# Fitting a nanobody to a galactitol phosphotransferase IIB component

A phenylalanine, set in a loop between an aspartate and a glycine, is the most distinctive residue of this site. The target is the galactitol-specific phosphotransferase enzyme IIB component from Bacillales, and the binder is a nanobody. Every structure and outcome here comes from calculation, with no affinity measured.

Target sequence: MKKVIVACGGGIATSTLIADKVRQTLDEAGIDYQLTQTTLSELVYEVSDADLIVTSMKVESDFGVPALSGAGFLTGINEKGIKEQIISALSD

Starting nanobody: QVQLVESGGGLVQPGGSLRLSCAASGFTSNLLFIAWFRQAPGKEREGVSWLLLPLGLTTYVDSVKDRFTISRHNANNTVYLQMNMLKPEDTAIYYCAALEKGGRPFYESSYAYWGQGTQVTVSS

Residues are numbered sequentially along each chain, without an antibody numbering scheme. The nanobody's first binding loop, CDR1, lies along the target's Phe63 and Gly64. CDR2 reaches target residues 59 to 61 and the helix bearing Leu40, Leu43 and Val44, while CDR3 meets Val44, Tyr45 and Ser48.

All mutations are in the nanobody. Each trial is made on, and compared with, the current lead, which is initially the starting design.

## The three binding loops

Trial 1: What happens on changing threonine 28 to valine and leucine 31 to isoleucine?

Prediction: The pair comes out behind. In CDR1, Thr28 only grazes the target's Phe63, while Leu31 makes a backbone hydrogen bond with the target's Gly64. Both replacements branch close to the backbone, and at position 31 that might disturb the bond. The variant cannot be placed reliably, so this remains a guess.

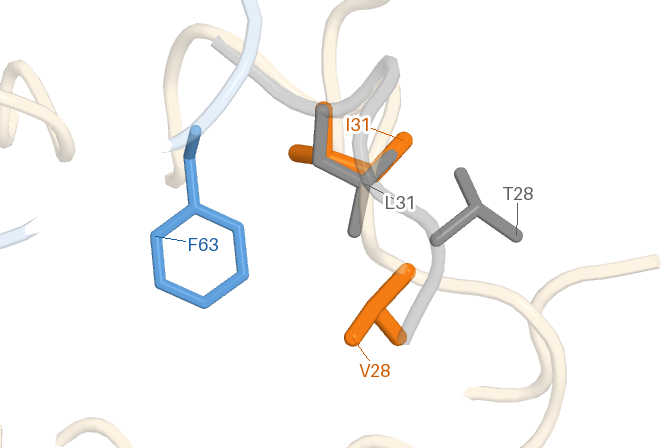
Leucine 31 to isoleucine and threonine 28 to valine near the target's Phe63, with old side chains gray, new ones orange and target residues blue. Only one of the repeated predictions is pictured each time, with dashes for its possible hydrogen bonds; some don't hold up in repeat predictions, and the text doesn't count them.

Trial 2: How do proline 54 to leucine and leucine 57 to phenylalanine fare?

Prediction: The calculation disfavors them. In CDR2, Pro54 forms backbone hydrogen bonds with the target's Glu60 and Ser61, and Leu57 rests against its Leu40 and Met57. Both replacements are larger and could crowd these surfaces, though no dependable model of the complex emerges.

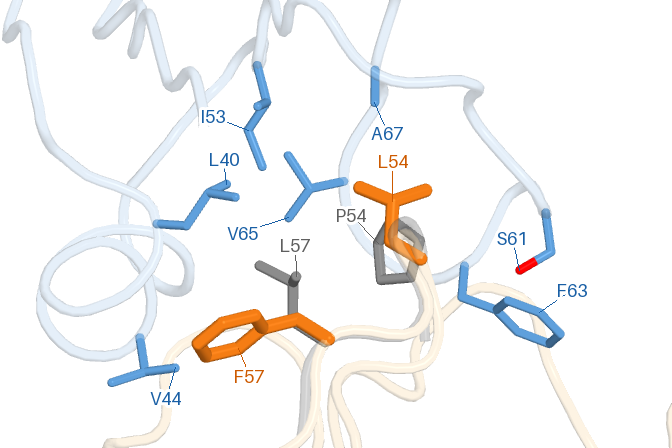
Proline 54 to leucine and leucine 57 to phenylalanine, with the target's Leu40, Val44, Ser61 and Phe63.

Trial 3: What follows from asparagine 30 to aspartate and phenylalanine 106 to glutamate?

Prediction: Predicted affinity decreases. Asn30 just brushes the target's Gly64, whereas Phe106 in CDR3 covers the target's Val44 and Tyr45. A charged glutamate is plausibly a poor cover for that hydrophobic patch, but the new binding arrangement is uncertain and aspartate may contribute.

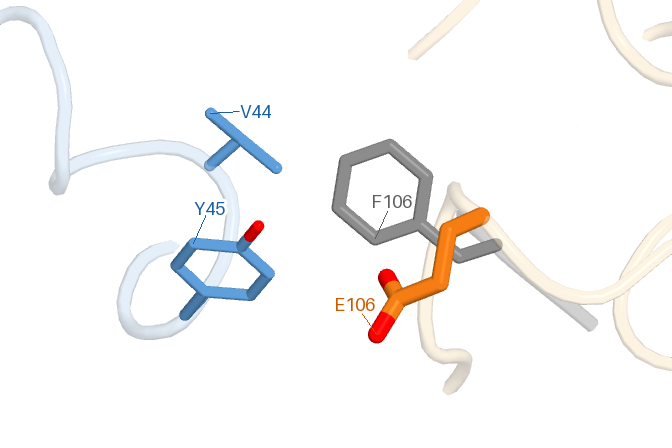
Phenylalanine 106 to glutamate beside the target's Val44 and Tyr45.

Trial 4: What about leucine 53 to methionine with glycine 102 to asparagine?

Prediction: They are predicted to be damaging. Leu53 leans on the target's Phe63 and hydrogen bonds through its backbone to Ser61. Gly102 pairs backbone to backbone with the target's Ser48, a close approach that may leave little room for a side chain. The variant's own contacts are unresolved.

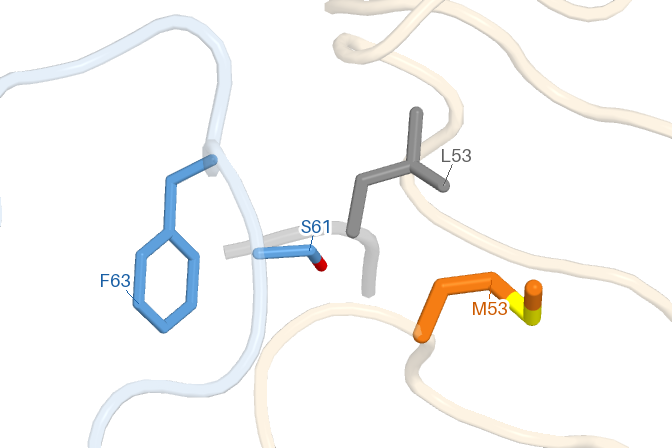
Leucine 53 to methionine near the target's Ser61 and Phe63.

Trial 5: Where do threonine 28 to isoleucine and proline 54 to aspartate leave the design?

Prediction: It falls far behind in the prediction, with no trustworthy placement. Thr28 has little contact to lose. Position 54, however, bonds to the backbone of the target's Glu60 and Ser61, so an aspartate there might be repelled by Glu60 and nearby Asp62.

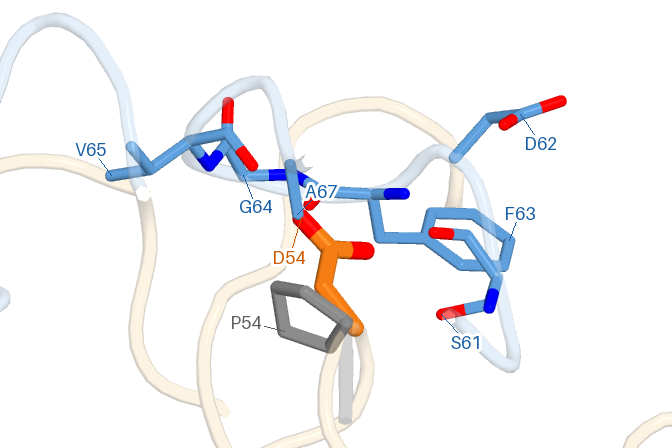
Proline 54 to aspartate, with the variant laid onto the earlier design's pose beside the target's Ser61, Asp62 and Phe63.

Trial 6: What is the effect of leucine 55 to aspartate and lysine 101 to tyrosine?

Prediction: Predicted affinity decreases sharply. In the current lead, Leu55 touches the target's Val59, and Lys101 lies against its Val65 while hydrogen bonding to its Ala50 backbone. The mutations put a charge beside a hydrophobic residue and remove lysine's flexible reach. Either could matter, and the model is too uncertain to show which.

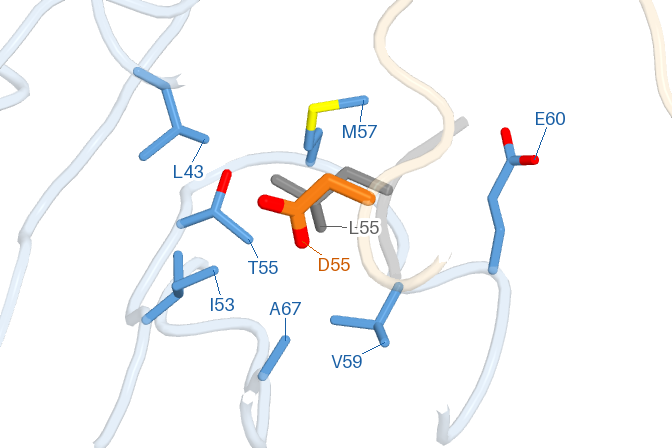
Leucine 55 to aspartate, with the variant laid onto the earlier design's pose among the target's Leu43, Met57, Val59 and Glu60.

Trial 7: How does the design respond to serine 29 to lysine and proline 54 to valine?

Prediction: Predicted affinity increases, and this becomes the current lead. Lys29 keeps serine's backbone bond with the target's Gly64, lies along Asp62 and Phe63, and forms a salt bridge with Asp62. Val54 preserves proline's backbone bonds, while the nanobody's Leu32 loses contact with the target's Val65. Lysine's long chain and positive tip appear to suit this aromatic and acidic pair, though valine may share the credit.

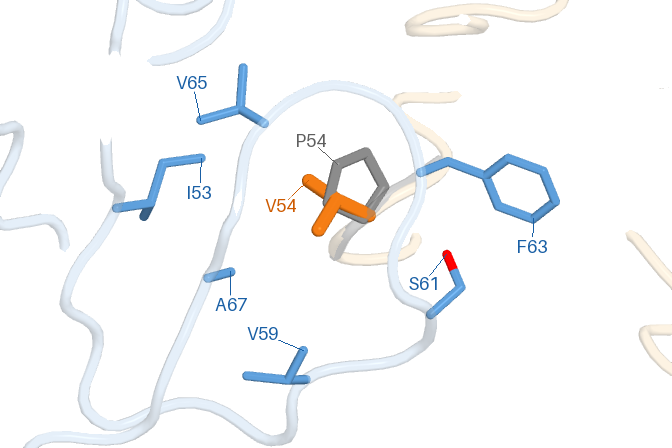
Proline 54 to valine among the target's Val59, Ser61, Phe63 and Val65.

## Around the target's Ser48 and Gly64

Trial 8: What comes of asparagine 30 to proline and glycine 102 to glutamine?

Prediction: The pair is strongly disfavored by the calculation, and its position on the target is unsettled. Asn30 sits between two residues whose backbones bond to the target's Gly64, and proline could bend that stretch. Glutamine may obstruct the close approach that Gly102 makes to the target's Ser48.

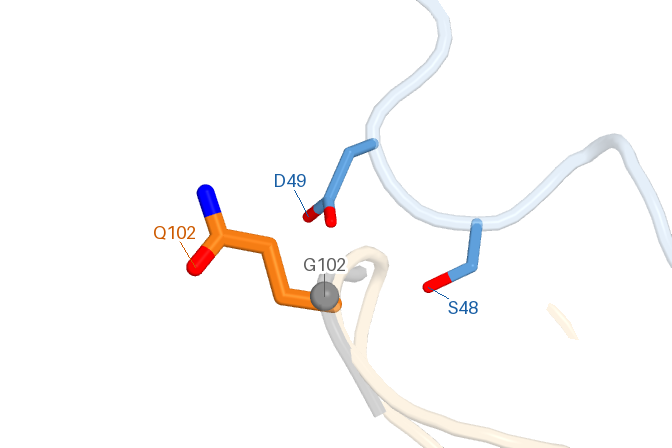
Glycine 102 to glutamine beside the target's Ser48 and Asp49.

Trial 9: And glycine 102 to threonine together with arginine 104 to serine?

Prediction: These are predicted to be very damaging. Thr102 lacks glycine's backbone bond with the target's Ser48 and only skims Ser48 and Asp49. Arg104's faint touch on Ser48 gives way to no lasting contact. All three replacements of Gly102 belong to losing pairs, which suggests that this turn suits glycine.

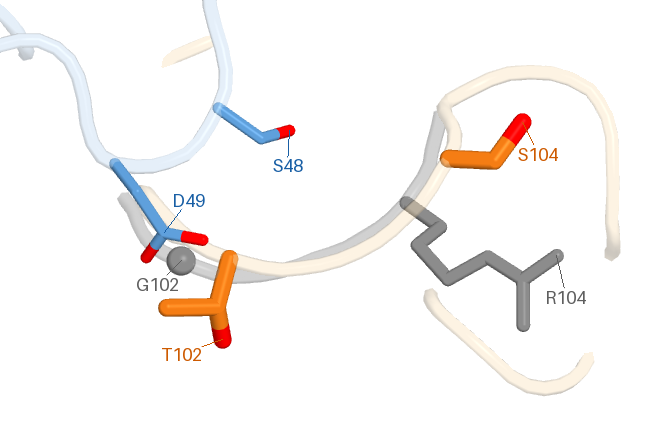
Glycine 102 to threonine and arginine 104 to serine near the target's Ser48 and Asp49.

Trial 10: What do valine 54 to asparagine and glycine 103 to glutamine do?

Prediction: They are predicted to be tolerated, with about the same result, so the current lead stays. Asn54 retains the backbone bonds to the target's Glu60 and Ser61 and adds a hydrogen bond to the Val65 backbone. Gln103 keeps glycine's bond to the target's Ser48, but the nanobody's Leu52 parts from the target's Leu43. Position 103 seems to have room for a side chain, and the gained and lost contacts may offset each other.

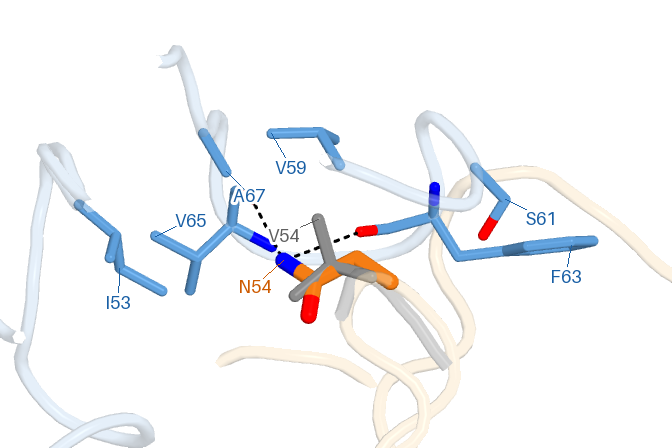
Valine 54 to asparagine among the target's Val59, Ser61, Phe63 and Val65.

Trial 11: What happens with lysine 29 to threonine and leucine 32 to valine?

Prediction: The variant comes out well behind, without a reliable binding arrangement. Threonine cannot reproduce Lys29's salt bridge with the target's Asp62 and offers less surface to Phe63. Valine may fall short of the target's Val47, which Leu32 reaches. Shortening either side chain could explain the loss.

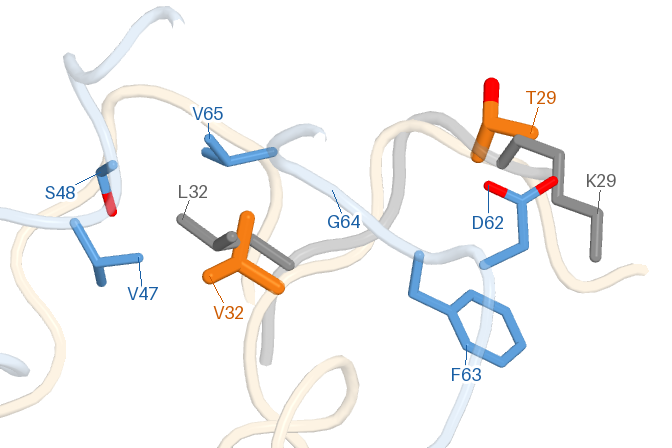
Lysine 29 to threonine and leucine 32 to valine near the target's Val47, Asp62 and Phe63.

## The target's Phe63 loop and Leu40 helix

Trial 12: How do threonine 28 to proline and leucine 57 to isoleucine compare with the current lead?

Prediction: The calculation favors them, and both are carried forward. Pro28 grazes the target's Phe63 as threonine does, and Ile57 keeps leucine's contacts with the target's Leu40 and Met57. These unchanged partners do not explain the gain. Proline might steady CDR1, or isoleucine might fit more closely.

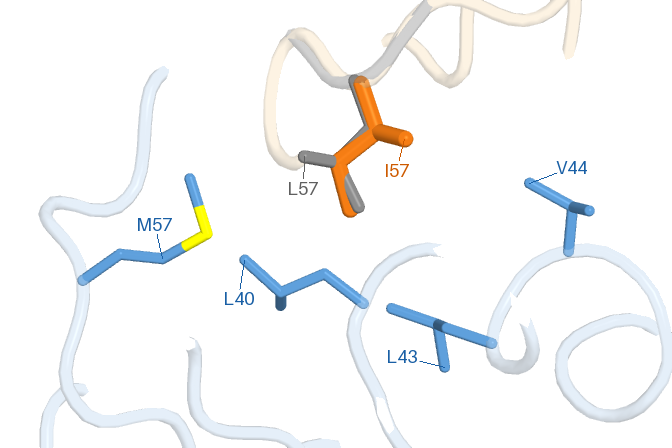
Leucine 57 to isoleucine beside the target's Leu40, Leu43, Val44 and Met57.

Trial 13: What about lysine 29 to arginine and isoleucine 57 to phenylalanine?

Prediction: Predicted affinity decreases. Arg29 keeps the salt bridge, the Phe63 contact and the Gly64 bond, but no longer lies against the target's Asp62. Phe57 still meets the target's Leu40 while trading Met57 for Val44, and the nanobody's Leu32 gains contact with the target's Ser48. Phe57 also appears in the losing pair of trial 2, hinting that an aliphatic side chain fits better.

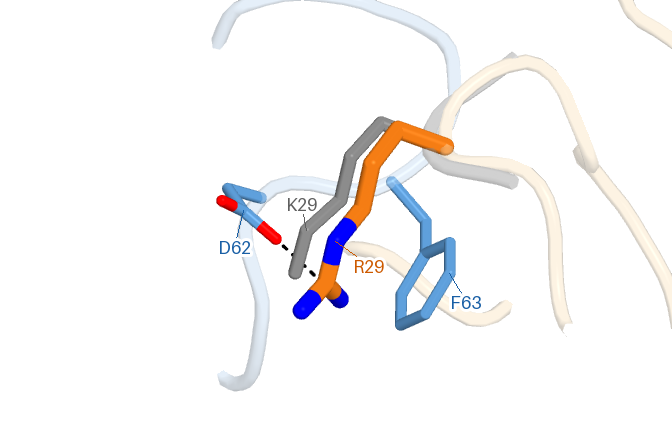
Lysine 29 to arginine beside the target's Asp62 and Phe63.

Trial 14: What results from asparagine 30 to leucine and valine 54 to histidine?

Prediction: The calculation disfavors the pair heavily and cannot settle on a complex. Leucine replaces a polar residue that scarcely meets the target's Gly64. Histidine may be too bulky where Val54 bonds to the target's Glu60 and Ser61. That would fit the results at position 54, where compact, uncharged residues fare best.

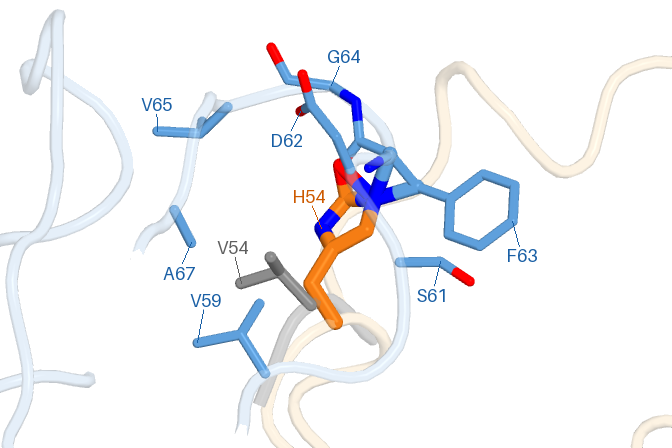
Valine 54 to histidine among the target's Val59, Ser61, Phe63 and Val65.

Trial 15: How do asparagine 30 to threonine and lysine 101 to tryptophan perform?

Prediction: They come out far behind. Thr30 only brushes the target's Phe63 and Gly64. Where Lys101 touches the target's Val65, tryptophan also spreads over Val47, Ala50, Ile53 and Pro66. The nanobody's Leu32 and Val54 gain Val65, and its Arg72 gains Phe63, but its Phe27 leaves Phe63 and its Lys29 loses Asp62. The large ring may win local contact at the cost of displacing CDR1.

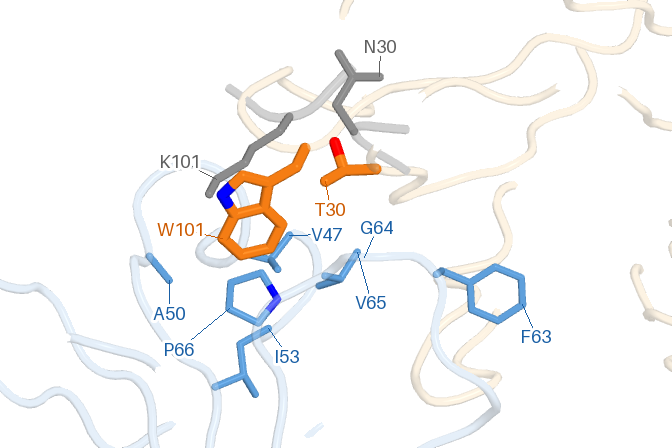
Lysine 101 to tryptophan and asparagine 30 to threonine, with the target's Val47, Ile53, Phe63 and Val65.

## Around the target's Val44, Val47 and Phe63

Trial 16: What is the effect of phenylalanine 33 to methionine and phenylalanine 106 to tyrosine?

Prediction: Predicted affinity decreases greatly. Phe33 spans the target's Val44 and Val47, whereas methionine reaches only Val44. Tyr106 keeps the contacts with Val44 and Tyr45. The nanobody's Leu32 and Pro105 newly touch the target's Ser48 and Val44, respectively. Poorer coverage of Val47 is a plausible cause, although tyrosine's hydroxyl may also be unwelcome.

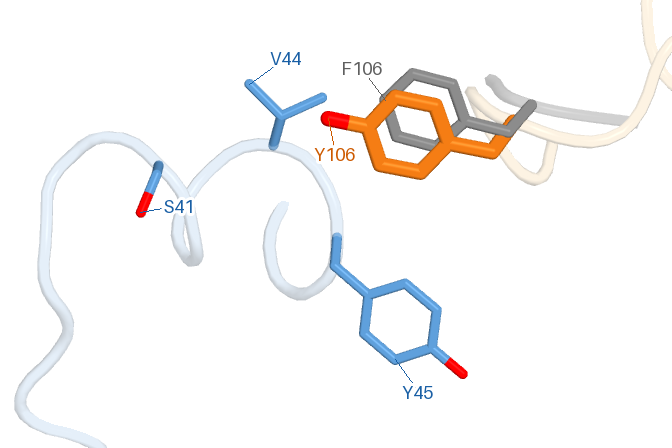
Phenylalanine 106 to tyrosine beside the target's Ser41, Val44 and Tyr45.

Trial 17: What follows from leucine 52 to phenylalanine and leucine 53 to valine?

Prediction: The pair is disfavored by the calculation. Phe52 adds the target's Ile53 to leucine's contacts with Leu43 and Val47, and Val53 retains the target's Ser61 and Phe63 as partners. The nanobody's Leu31 gains Phe63 and its Lys101 bonds to the Ala50 backbone, but its Lys29 loses both Asp62 and Phe63. Reshaping CDR2 may therefore unsettle CDR1.

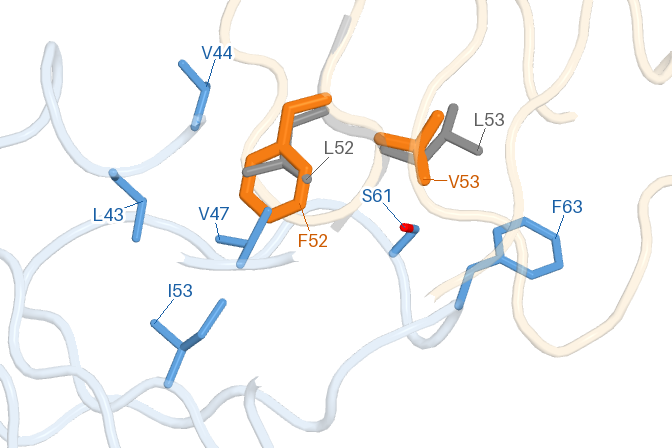
Leucine 52 to phenylalanine and leucine 53 to valine, with the target's Leu43, Val47, Ile53 and Phe63.

Trial 18: How do phenylalanine 27 to lysine and leucine 32 to isoleucine fare?

Prediction: They are predicted to be severely damaging. Lys27 finds no stable partner in place of the target's Phe63, and Ile32 keeps Gly64 but trades Val47 for Ser48. The nanobody's Arg72 meets Phe63 and its Lys101 bonds to the Ala50 backbone, while its Lys29 loses Asp62. Giving up both hydrophobic contacts probably outweighs the additions.

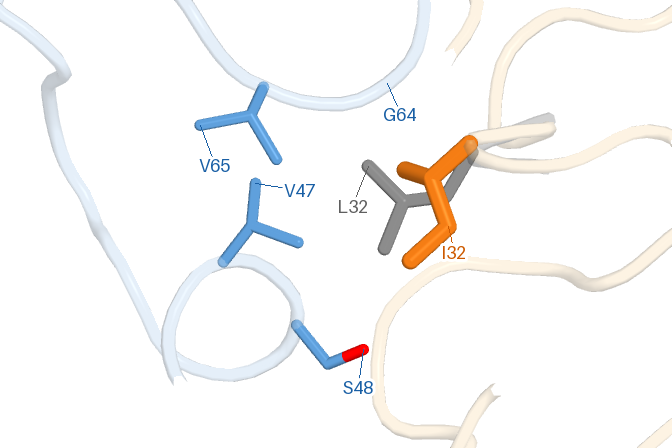
Leucine 32 to isoleucine near the target's Val47, Ser48 and Gly64.

Trial 19: What comes of phenylalanine 27 to tyrosine and glycine 56 to methionine?

Prediction: The pair is predicted to be advantageous and becomes the current lead. Tyr27 keeps an aromatic ring against the target's Phe63. Gly56 grazes the target's Glu60, but Met56 has no consistent partner. The nanobody's Leu52 gains the target's Val44, and its Lys101 now touches Gly64 and bonds to that backbone. Meanwhile, Lys29 loses Asp62, salt bridge included, and Leu53 loses its bond to the target's Ser61. A subtle reseating may be responsible, but the contacts give no clear explanation.

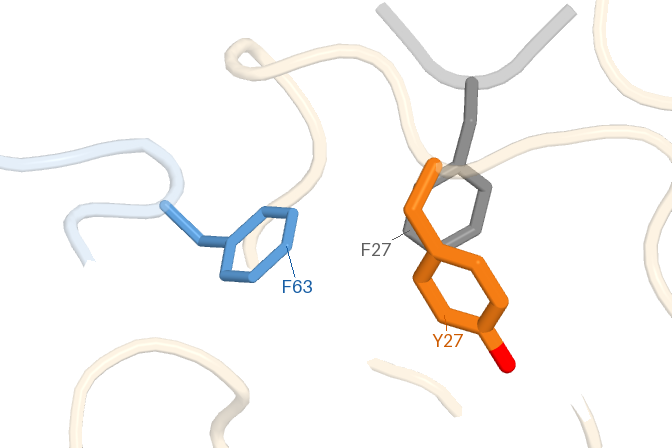
Phenylalanine 27 to tyrosine beside the target's Phe63.

## The whole interface

The best design overall comes from trial 19 and carries Tyr27, Pro28, Lys29, Val54, Met56 and Ile57. It comes out far ahead of the start in the prediction, with a moderately confident interface. In its model, Val54 rests against the target's Asp62, and Ile57 against the target's Leu40 and Val44.

Final nanobody: QVQLVESGGGLVQPGGSLRLSCAASGYPKNLLFIAWFRQAPGKEREGVSWLLLVLMITTYVDSVKDRFTISRHNANNTVYLQMNMLKPEDTAIYYCAALEKGGRPFYESSYAYWGQGTQVTVSS

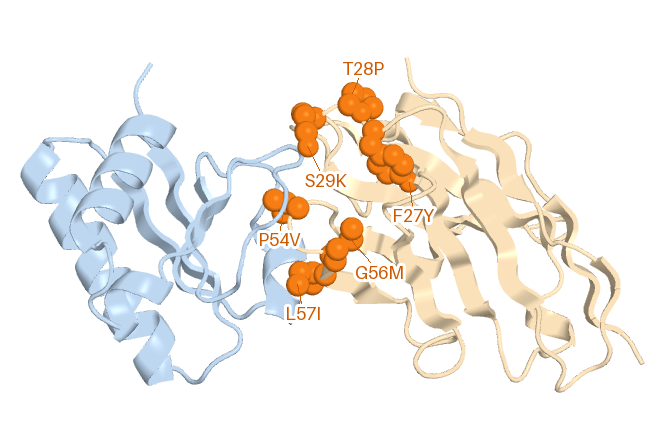
The whole final complex, with the target pale blue, the binder pale orange and the side chains that differ from the start as orange spheres.

What does this target want from a binder? Because the mutations come in pairs, preferences at single positions are inferences.

The predictions favor surrounding the target's Phe63 with an aromatic ring at binder position 27, a long lysine at 29 and leucine at 53. The final design lacks the salt bridge to Asp62, so that bond appears dispensable. Across the target's Leu40, Leu43, Val44, Tyr45 and Val47, they favor hydrophobic cover from leucines at 32 and 52, phenylalanines at 33 and 106, and isoleucine at 57.

They also favor backbone hydrogen bonds from binder positions 29 and 31 to the target's Gly64, and from 103 to its Ser48. Glycine at 102, lysine at 101 and a compact, uncharged residue at 54 seem to suit this close fit.

The calculations argue against acidic residues at binder positions 54, 55 and 106, and against bulky rings at 52, 54, 57 and 101. Every pair that replaces Asn30 also loses, despite its slight contact. Extra contacts at one position appear to be a poor trade when they loosen the binder's modelled hold on Phe63.